# Mutational analysis of a nanobody against the response regulator Rcp1

The target was the response regulator Rcp1 from Cytophagales. Its binding site was a surface formed by two helical segments and the loops beside them.

Target sequence: MKQIIYLVDDDEDDCYLAQRALHPEANCDFSVFSDGHALINYLVTHPAAPLPTLVLLDLNMPLLNGFETLRMLKANPEWATIPVVILTTSDHPDDRTRSYALGADAFLTKPADYRSLNEVLASVSNCWRSVLEQSHNV

Starting nanobody sequence: QWQLVESGGGLVQAGGSLRLSCTASGFTVSTEAMGWYRQTAGNEREWVAFIYPGDQTYYADSVKGRFTISRDNAKNTVYLQMNSLKPEDTAVYYCAAGRDDSGSYSWGQGTPVTVSS

Structure prediction before any mutation:
Amino acid sequence: MKQIIYLVDDDEDDCYLAQRALHPEANCDFSVFSDGHALINYLVTHPAAPLPTLVLLDLNMPLLNGFETLRMLKANPEWATIPVVILTTSDHPDDRTRSYALGADAFLTKPADYRSLNEVLASVSNCWRSVLEQSHNV
Amino acid sequence: QWQLVESGGGLVQAGGSLRLSCTASGFTVSTEAMGWYRQTAGNEREWVAFIYPGDQTYYADSVKGRFTISRDNAKNTVYLQMNSLKPEDTAVYYCAAGRDDSGSYSWGQGTPVTVSS
Repeated sequence: MKQIIYLVDDDEDDCYLAQRALHPEANCDFSVFSDGHALINYLVTHPAAPLPTLVLLDLNMPLLNGFETLRMLKANPEWATIPVVILTTSDHPDDRTRSYALGADAFLTKPADYRSLNEVLASVSNCWRSVLEQSHNV
Repeated sequence: QWQLVESGGGLVQAGGSLRLSCTASGFTVSTEAMGWYRQTAGNEREWVAFIYPGDQTYYADSVKGRFTISRDNAKNTVYLQMNSLKPEDTAVYYCAAGRDDSGSYSWGQGTPVTVSS
């Protein structure tokens, strides 16, 4: 089944890594949105497009943060069933509690290094493969 | 260049109403996400309301049910109708427009609102 993954994150380096780490043979569509407004604007202006099967959402974004974005997604009945995984540098317990209260499906802390980030992505979706598995196949 | 000019701020008693206006030039308000932020001294800007293409509207919890965002495409203007105002609504209100693809935002100069008890 085709996976449609949206990454909502203002960190260009993390977005670039996620794009490069995609499994080239996976049946996946991957899109990046630099903030919550970009995501919401896309959803409202493309109502005929298929909804994402997963949203990876950073909390710490300028202007419209991840909590506000999550609330907007869950408040709209058409979007409320979209699975949302928080992927953020925050490790505050209050952020985890608040994310689940707003309807997040999982909360993952971004690691500091790119290899570890690839492993976190692989744990969330088949669109990414573990770095160890990639090395074995090469 | 994209420009946003706010007006309509002022002093109002608690429980009162104000209507803020944001007139745009350099772009058409109907095609962009437009909205309002507010800021008190020493704090970061707080999101208040946004209107998206197709007239979908969203509000911060603190203002939901009291504030209404709308636009008038003929005047290229976005409004914030603020009812049942509280002293905690006292802030400088900024109009904002999001730009496609760039991730940057255009801001107005701000219009101060003071709600007295």

Residues are numbered sequentially along each chain, not by an antibody scheme. All structures and binding changes described here were predicted by computation rather than observed in experiments.

In the starting complex, nanobody residues Y37, F50, Y52 and Y105 surrounded target H37. Nanobody W47 lay against target L64, E68 and M72, and nanobody D61 formed a salt bridge with target R71. Each design made one mutation in the reference, the best nanobody up to that point, beginning with the starting sequence.

## 1. D to S at position 100

With D to S at position 100, predicted binding came out about equal to that of the reference. Aspartate and serine at this CDR3 position both only grazed target N41, which suggested that the negative charge mattered little. The mutation was not kept.

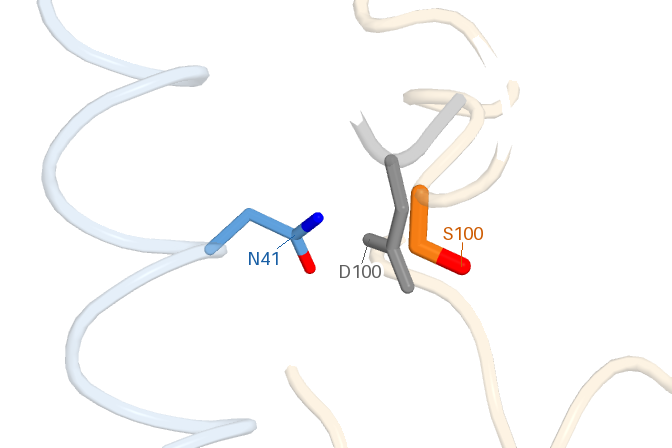
D to S at position 100 near target N41, with the old binder laid onto the new pose, the old side chain gray, the new one orange and the target blue. In every panel, a dashed line is a polar contact in that particular model; the text goes by what most predictions agree on, which may be fewer bonds.

## 2. F to Y at position 50

The variant with F to Y at position 50 was predicted to be a weaker binder than the reference. In CDR2, F50 had rested against target H37. The mutant could not be placed reliably on the target, so its contacts offered no explanation. F50 was retained.

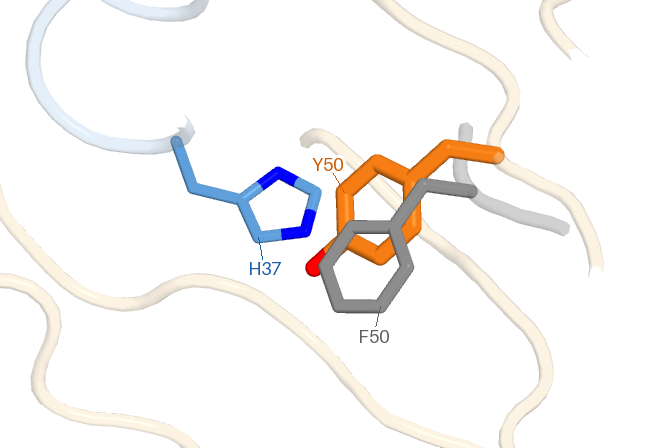
F to Y at position 50, with target H37.

## 3. G to L at position 98

For G to L at position 98, the predicted binding outlook was strongly positive. This CDR3 glycine had made no lasting contact, whereas leucine reached target N41. Nanobody W47 also gained contact with target H37. The added side chain probably filled empty space beside the target helix, and it may also have stiffened the loop. This design became the reference.

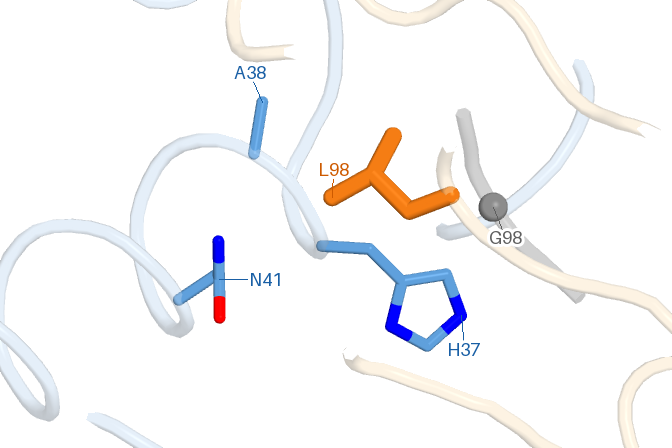
G to L at position 98, with target H37, A38 and N41.

## 4. Y to T at position 52

With Y to T at position 52, computed binding came out weaker than for the reference. The CDR2 tyrosine had hydrogen-bonded to target H37 and covered target I40, N41 and V44. Of these, the shorter threonine reached only V44.

Elsewhere, the backbone of nanobody A33 gained hydrogen bonds to target H37 and N41, but nanobody Y37 lost its bond to the backbone of target L63. The rearrangement apparently could not make up for the missing tyrosine, and Y52 stayed.

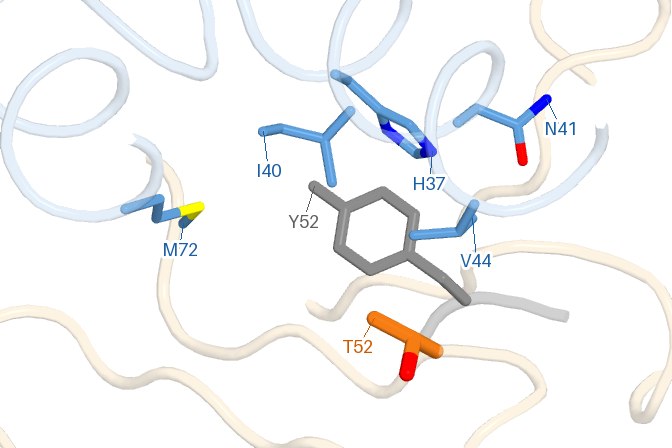
Y to T at position 52, with target H37, I40, N41, V44 and M72.

## 5. F to Y at position 50, alongside L98

The variant with F to Y at position 50, now carrying L98, was a weaker predicted binder than the reference. Either ring lay against target H37, and nanobody K64 no longer sat near the like-charged target R71. Neither fact explained the loss. Since tyrosine fared worse in both backgrounds, its hydroxyl may have been costly to bury without a hydrogen-bonding partner. The reference was unchanged.

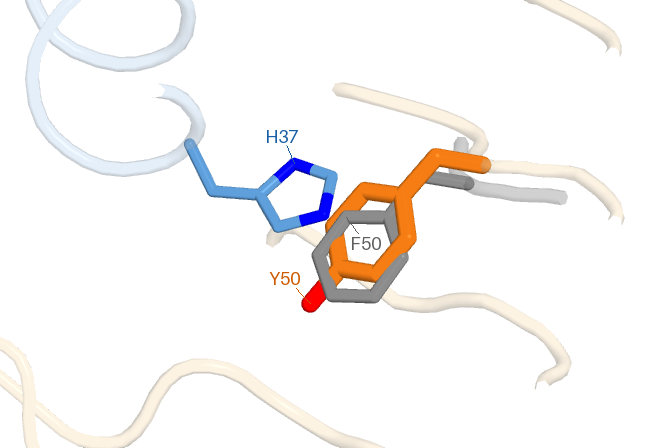
F to Y at position 50, shown beside target H37.

## 6. G to V at position 103

The computed binding outlook for G to V at position 103 was positive. The backbone of this CDR3 glycine had hydrogen-bonded to target S34, which valine merely brushed. The contacts therefore did not account for the gain. One possibility was that valine, which branches close to the backbone, restricted the loop to a useful shape. V103 joined L98 in the reference.

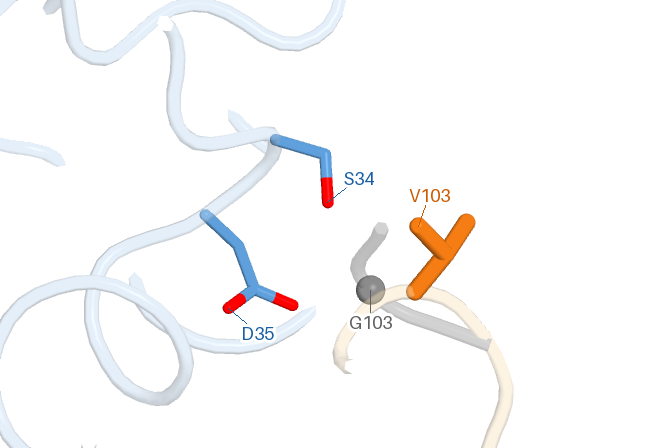
G to V at position 103, with target S34 and D35.

## 7. Y to H at position 52

With Y to H at position 52, predicted binding came out far weaker than for the reference. Tyrosine had supplied a hydrogen bond to target H37 and contact with target I40 and N41. No dependable complex emerged for the mutant, so it could only be supposed that the smaller, more polar ring failed to reproduce this fit. The mutation was discarded.

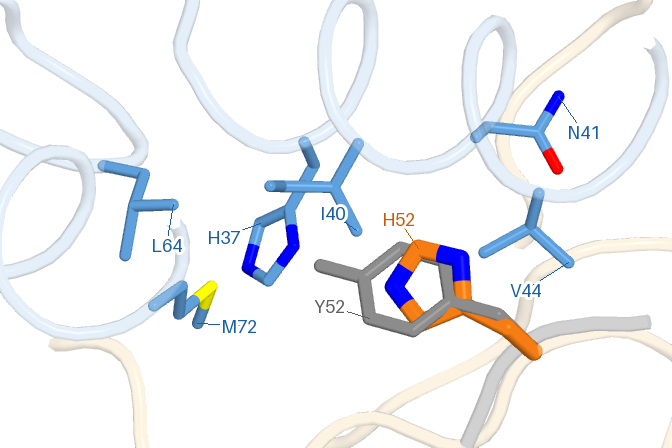
Y to H at position 52, with target H37, I40, N41, V44, L64 and M72.

## 8. E to Y at position 32

The variant with E to Y at position 32 was essentially no different from the reference in predicted binding. Neither side chain at this CDR1 position engaged the target steadily, which probably explained why exchanging a charge for an aromatic ring had so little effect. E32 remained.

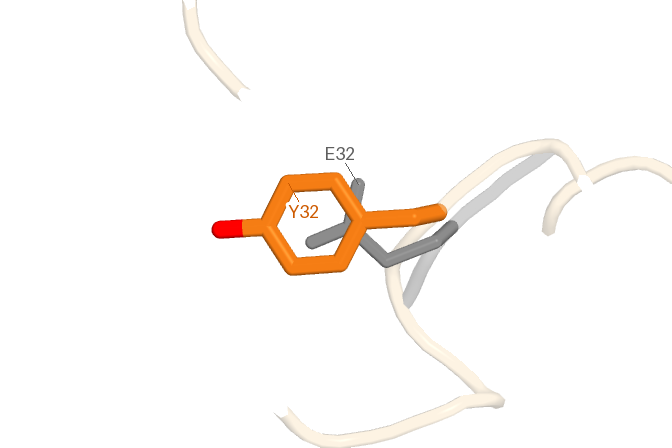
E to Y at position 32, with no target residue near enough to draw.

## 9. Q to N at position 56

For Q to N at position 56, the predicted binding outlook was neutral. This CDR2 glutamine had touched target V44 and hydrogen-bonded to target N76. Asparagine, one methylene shorter, kept the V44 contact but lost the bond, which suggested that the bond contributed little. The reference kept Q56.

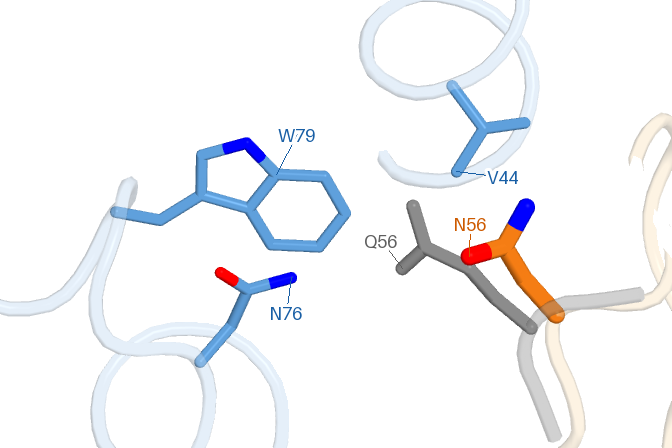
Q to N at position 56, with target V44, N76 and W79.

## 10. Q to L at position 56

With Q to L at position 56, modelled binding came out stronger than for the reference. Leucine gave up the glutamine's contacts with target V44 and N76 and settled against target W79. Nanobody P53 now met target V44, and nanobody Y58 gained a hydrogen bond to the backbone of target M72.

A nonpolar side chain of this size plausibly suited the tryptophan ring and helped seat the rest of CDR2. L56 was carried forward with L98 and V103.

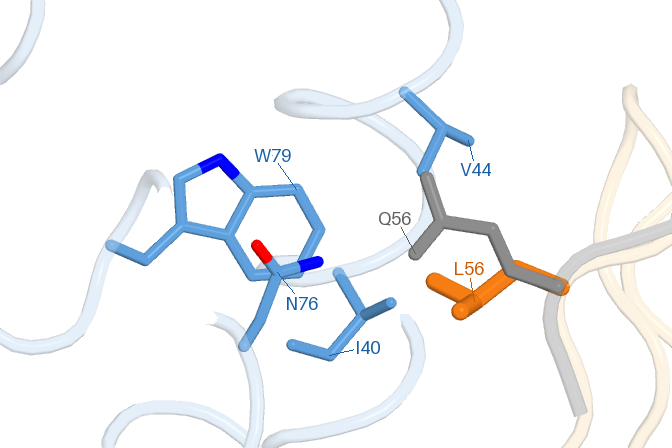
Q to L at position 56, with target I40, V44, N76 and W79.

## 11. Y to M at position 58

The variant with Y to M at position 58 was predicted to bind more weakly than the reference. Methionine preserved this CDR2 position's contact with target M72 but, lacking a hydroxyl, lost the hydrogen bond to that residue's backbone. Nanobody D61 gained packing contact with target R71, apparently too little to replace the bond or the rigid ring. Y58 was retained.

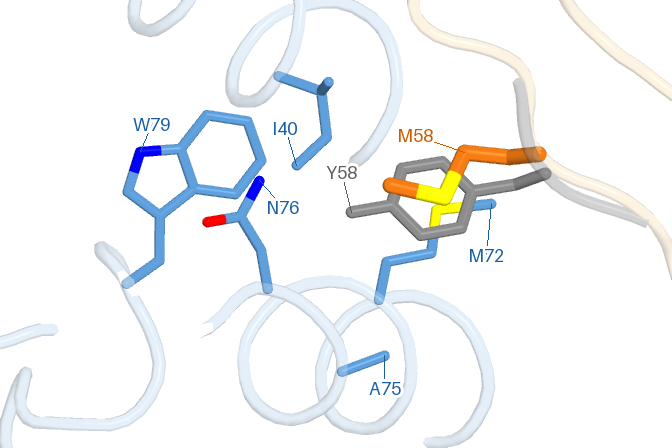
Y to M at position 58, with target I40, M72, A75, N76 and W79.

## 12. V to N at position 103

The modelled binding outlook for V to N at position 103 was negative. Asparagine formed a hydrogen bond to target S34, which valine had only skimmed, while nanobody P53 lost contact with target V44. Glycine and asparagine had both bonded to S34 and both ranked below valine, so loop shape may have mattered more than this bond. V103 stayed.

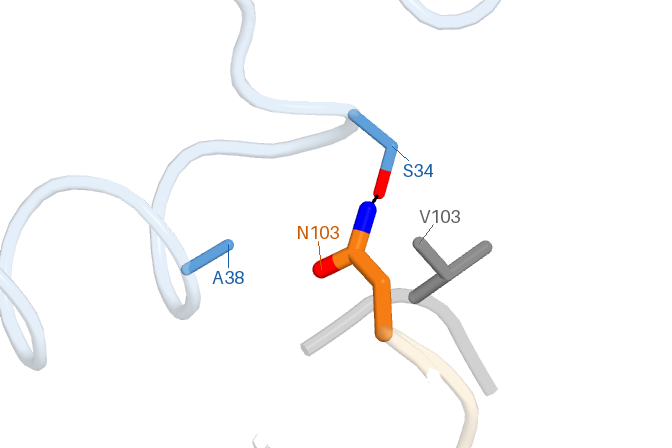
V to N at position 103, with target S34 and A38.

## 13. L to W at position 56

With L to W at position 56, predicted binding came out weaker than for the reference. Tryptophan lost the leucine's contact with target W79 and only glanced off target N76. Nanobody P53 also left target V44, and nanobody Y58 lost its bond to the backbone of target M72. The larger ring was probably too bulky to sit where leucine had, and L56 was kept.

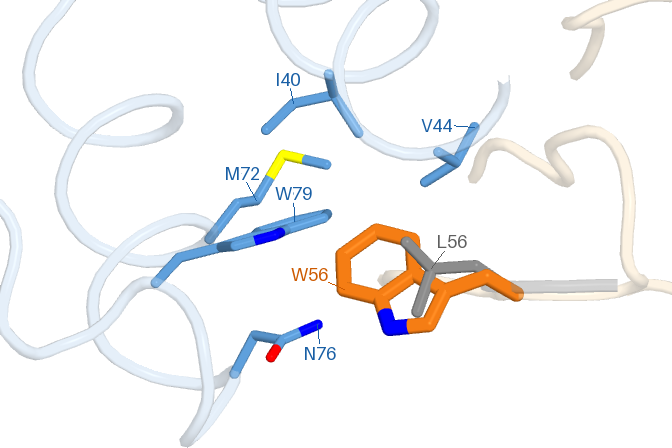
L to W at position 56, with target I40, V44, M72, N76 and W79.

## 14. T to I at position 57

The variant with T to I at position 57 roughly matched the reference in computed binding. Although both of its CDR2 neighbours touched the target, position 57 made no persistent contact as threonine or as isoleucine. Its side chain probably pointed away from the interface. The mutation was not adopted.

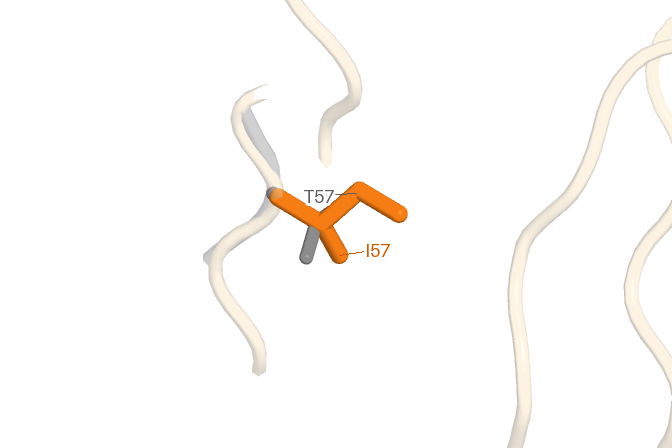
T to I at position 57, with no target residue near enough to draw.

## 15. Y to N at position 59

For Y to N at position 59, the predicted binding outlook was neutral. This CDR2 tyrosine had hydrogen-bonded to target R71 through its backbone, whereas asparagine made only marginal contact there. Neither the ring nor that bond appeared essential. The reference kept Y59.

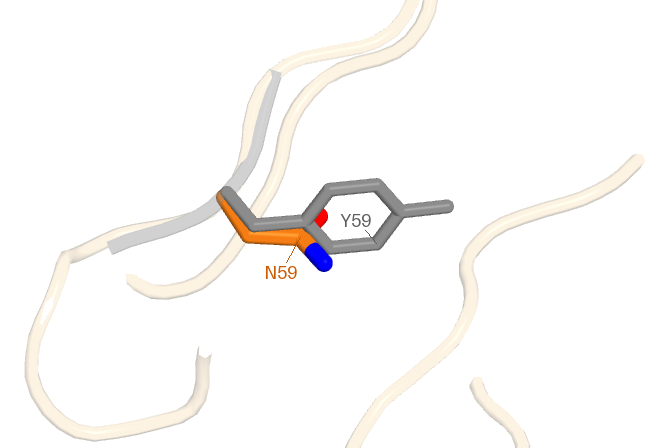
Y to N at position 59, with no target residue close enough to be shown.

## 16. Y to W at position 52

With Y to W at position 52, computed binding came out far weaker than for the reference. Tryptophan kept contact with target H37, I40 and N41 and extended to target V44 and M72, but its hydrogen bond went to the backbone of H37 instead of the side chain. Nanobody W47 and Y105 gained hydrogen bonds to that histidine, while Y105 lost its packing against it and nanobody P53 parted from target V44.

The added contacts did not explain so large a loss. The bulkier ring may have distorted the arrangement around target H37. Threonine, histidine and tryptophan all fell short, which pointed to a specific fit for tyrosine, and Y52 was retained.

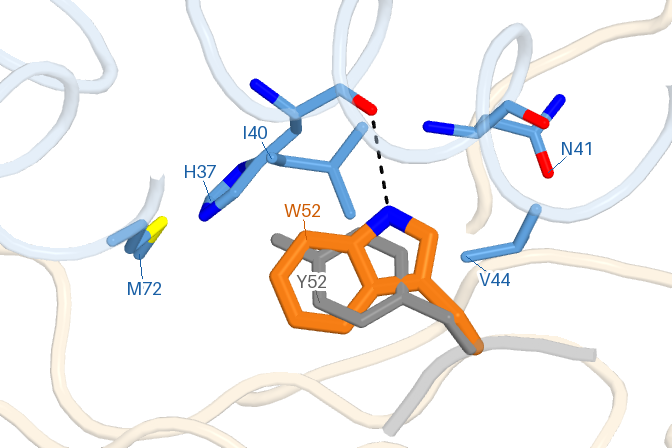
Y to W at position 52, with target H37, I40, N41, V44 and M72.

## The resulting nanobody and the target's preferences

The best design overall was design 10, which combined G to L at position 98, G to V at position 103 and Q to L at position 56. Its interface was modelled with confidence, and its predicted binding was far stronger than that of the starting nanobody.

Final nanobody sequence: QWQLVESGGGLVQAGGSLRLSCTASGFTVSTEAMGWYRQTAGNEREWVAFIYPGDLTYYADSVKGRFTISRDNAKNTVYLQMNSLKPEDTAVYYCAALRDDSVSYSWGQGTPVTVSS

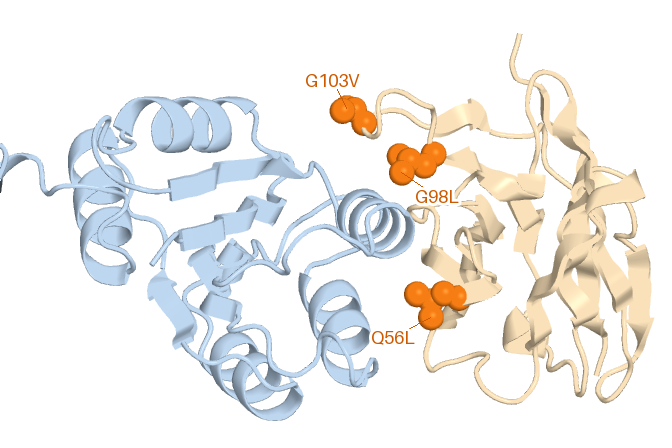
The whole final complex, with the target pale blue, the nanobody pale orange and the side chains that differ from the start as orange spheres.

The predictions favored a binder that enclosed target H37 in aromatic side chains, notably phenylalanine at position 50 and tyrosine at position 52. Nanobody Y37, W47 and Y105 completed this enclosure, W107 lay against target L63, and D61 paired with target R71, although none of these was varied. Around the core, the favored residues were leucine at 98 against target A38 and N41, leucine at 56 against target W79, tyrosine at 58 bonded to the backbone of target M72, and valine at 103.

The substitutions tried at nanobody positions 32, 57, 59 and 100 made little predicted difference. The predictions argued against replacing Y52, adding a hydroxyl at 50, or placing tryptophan at 56, methionine at 58 or asparagine at 103. Overall, they favored an undisturbed aromatic core bordered by aliphatic side chains of moderate size.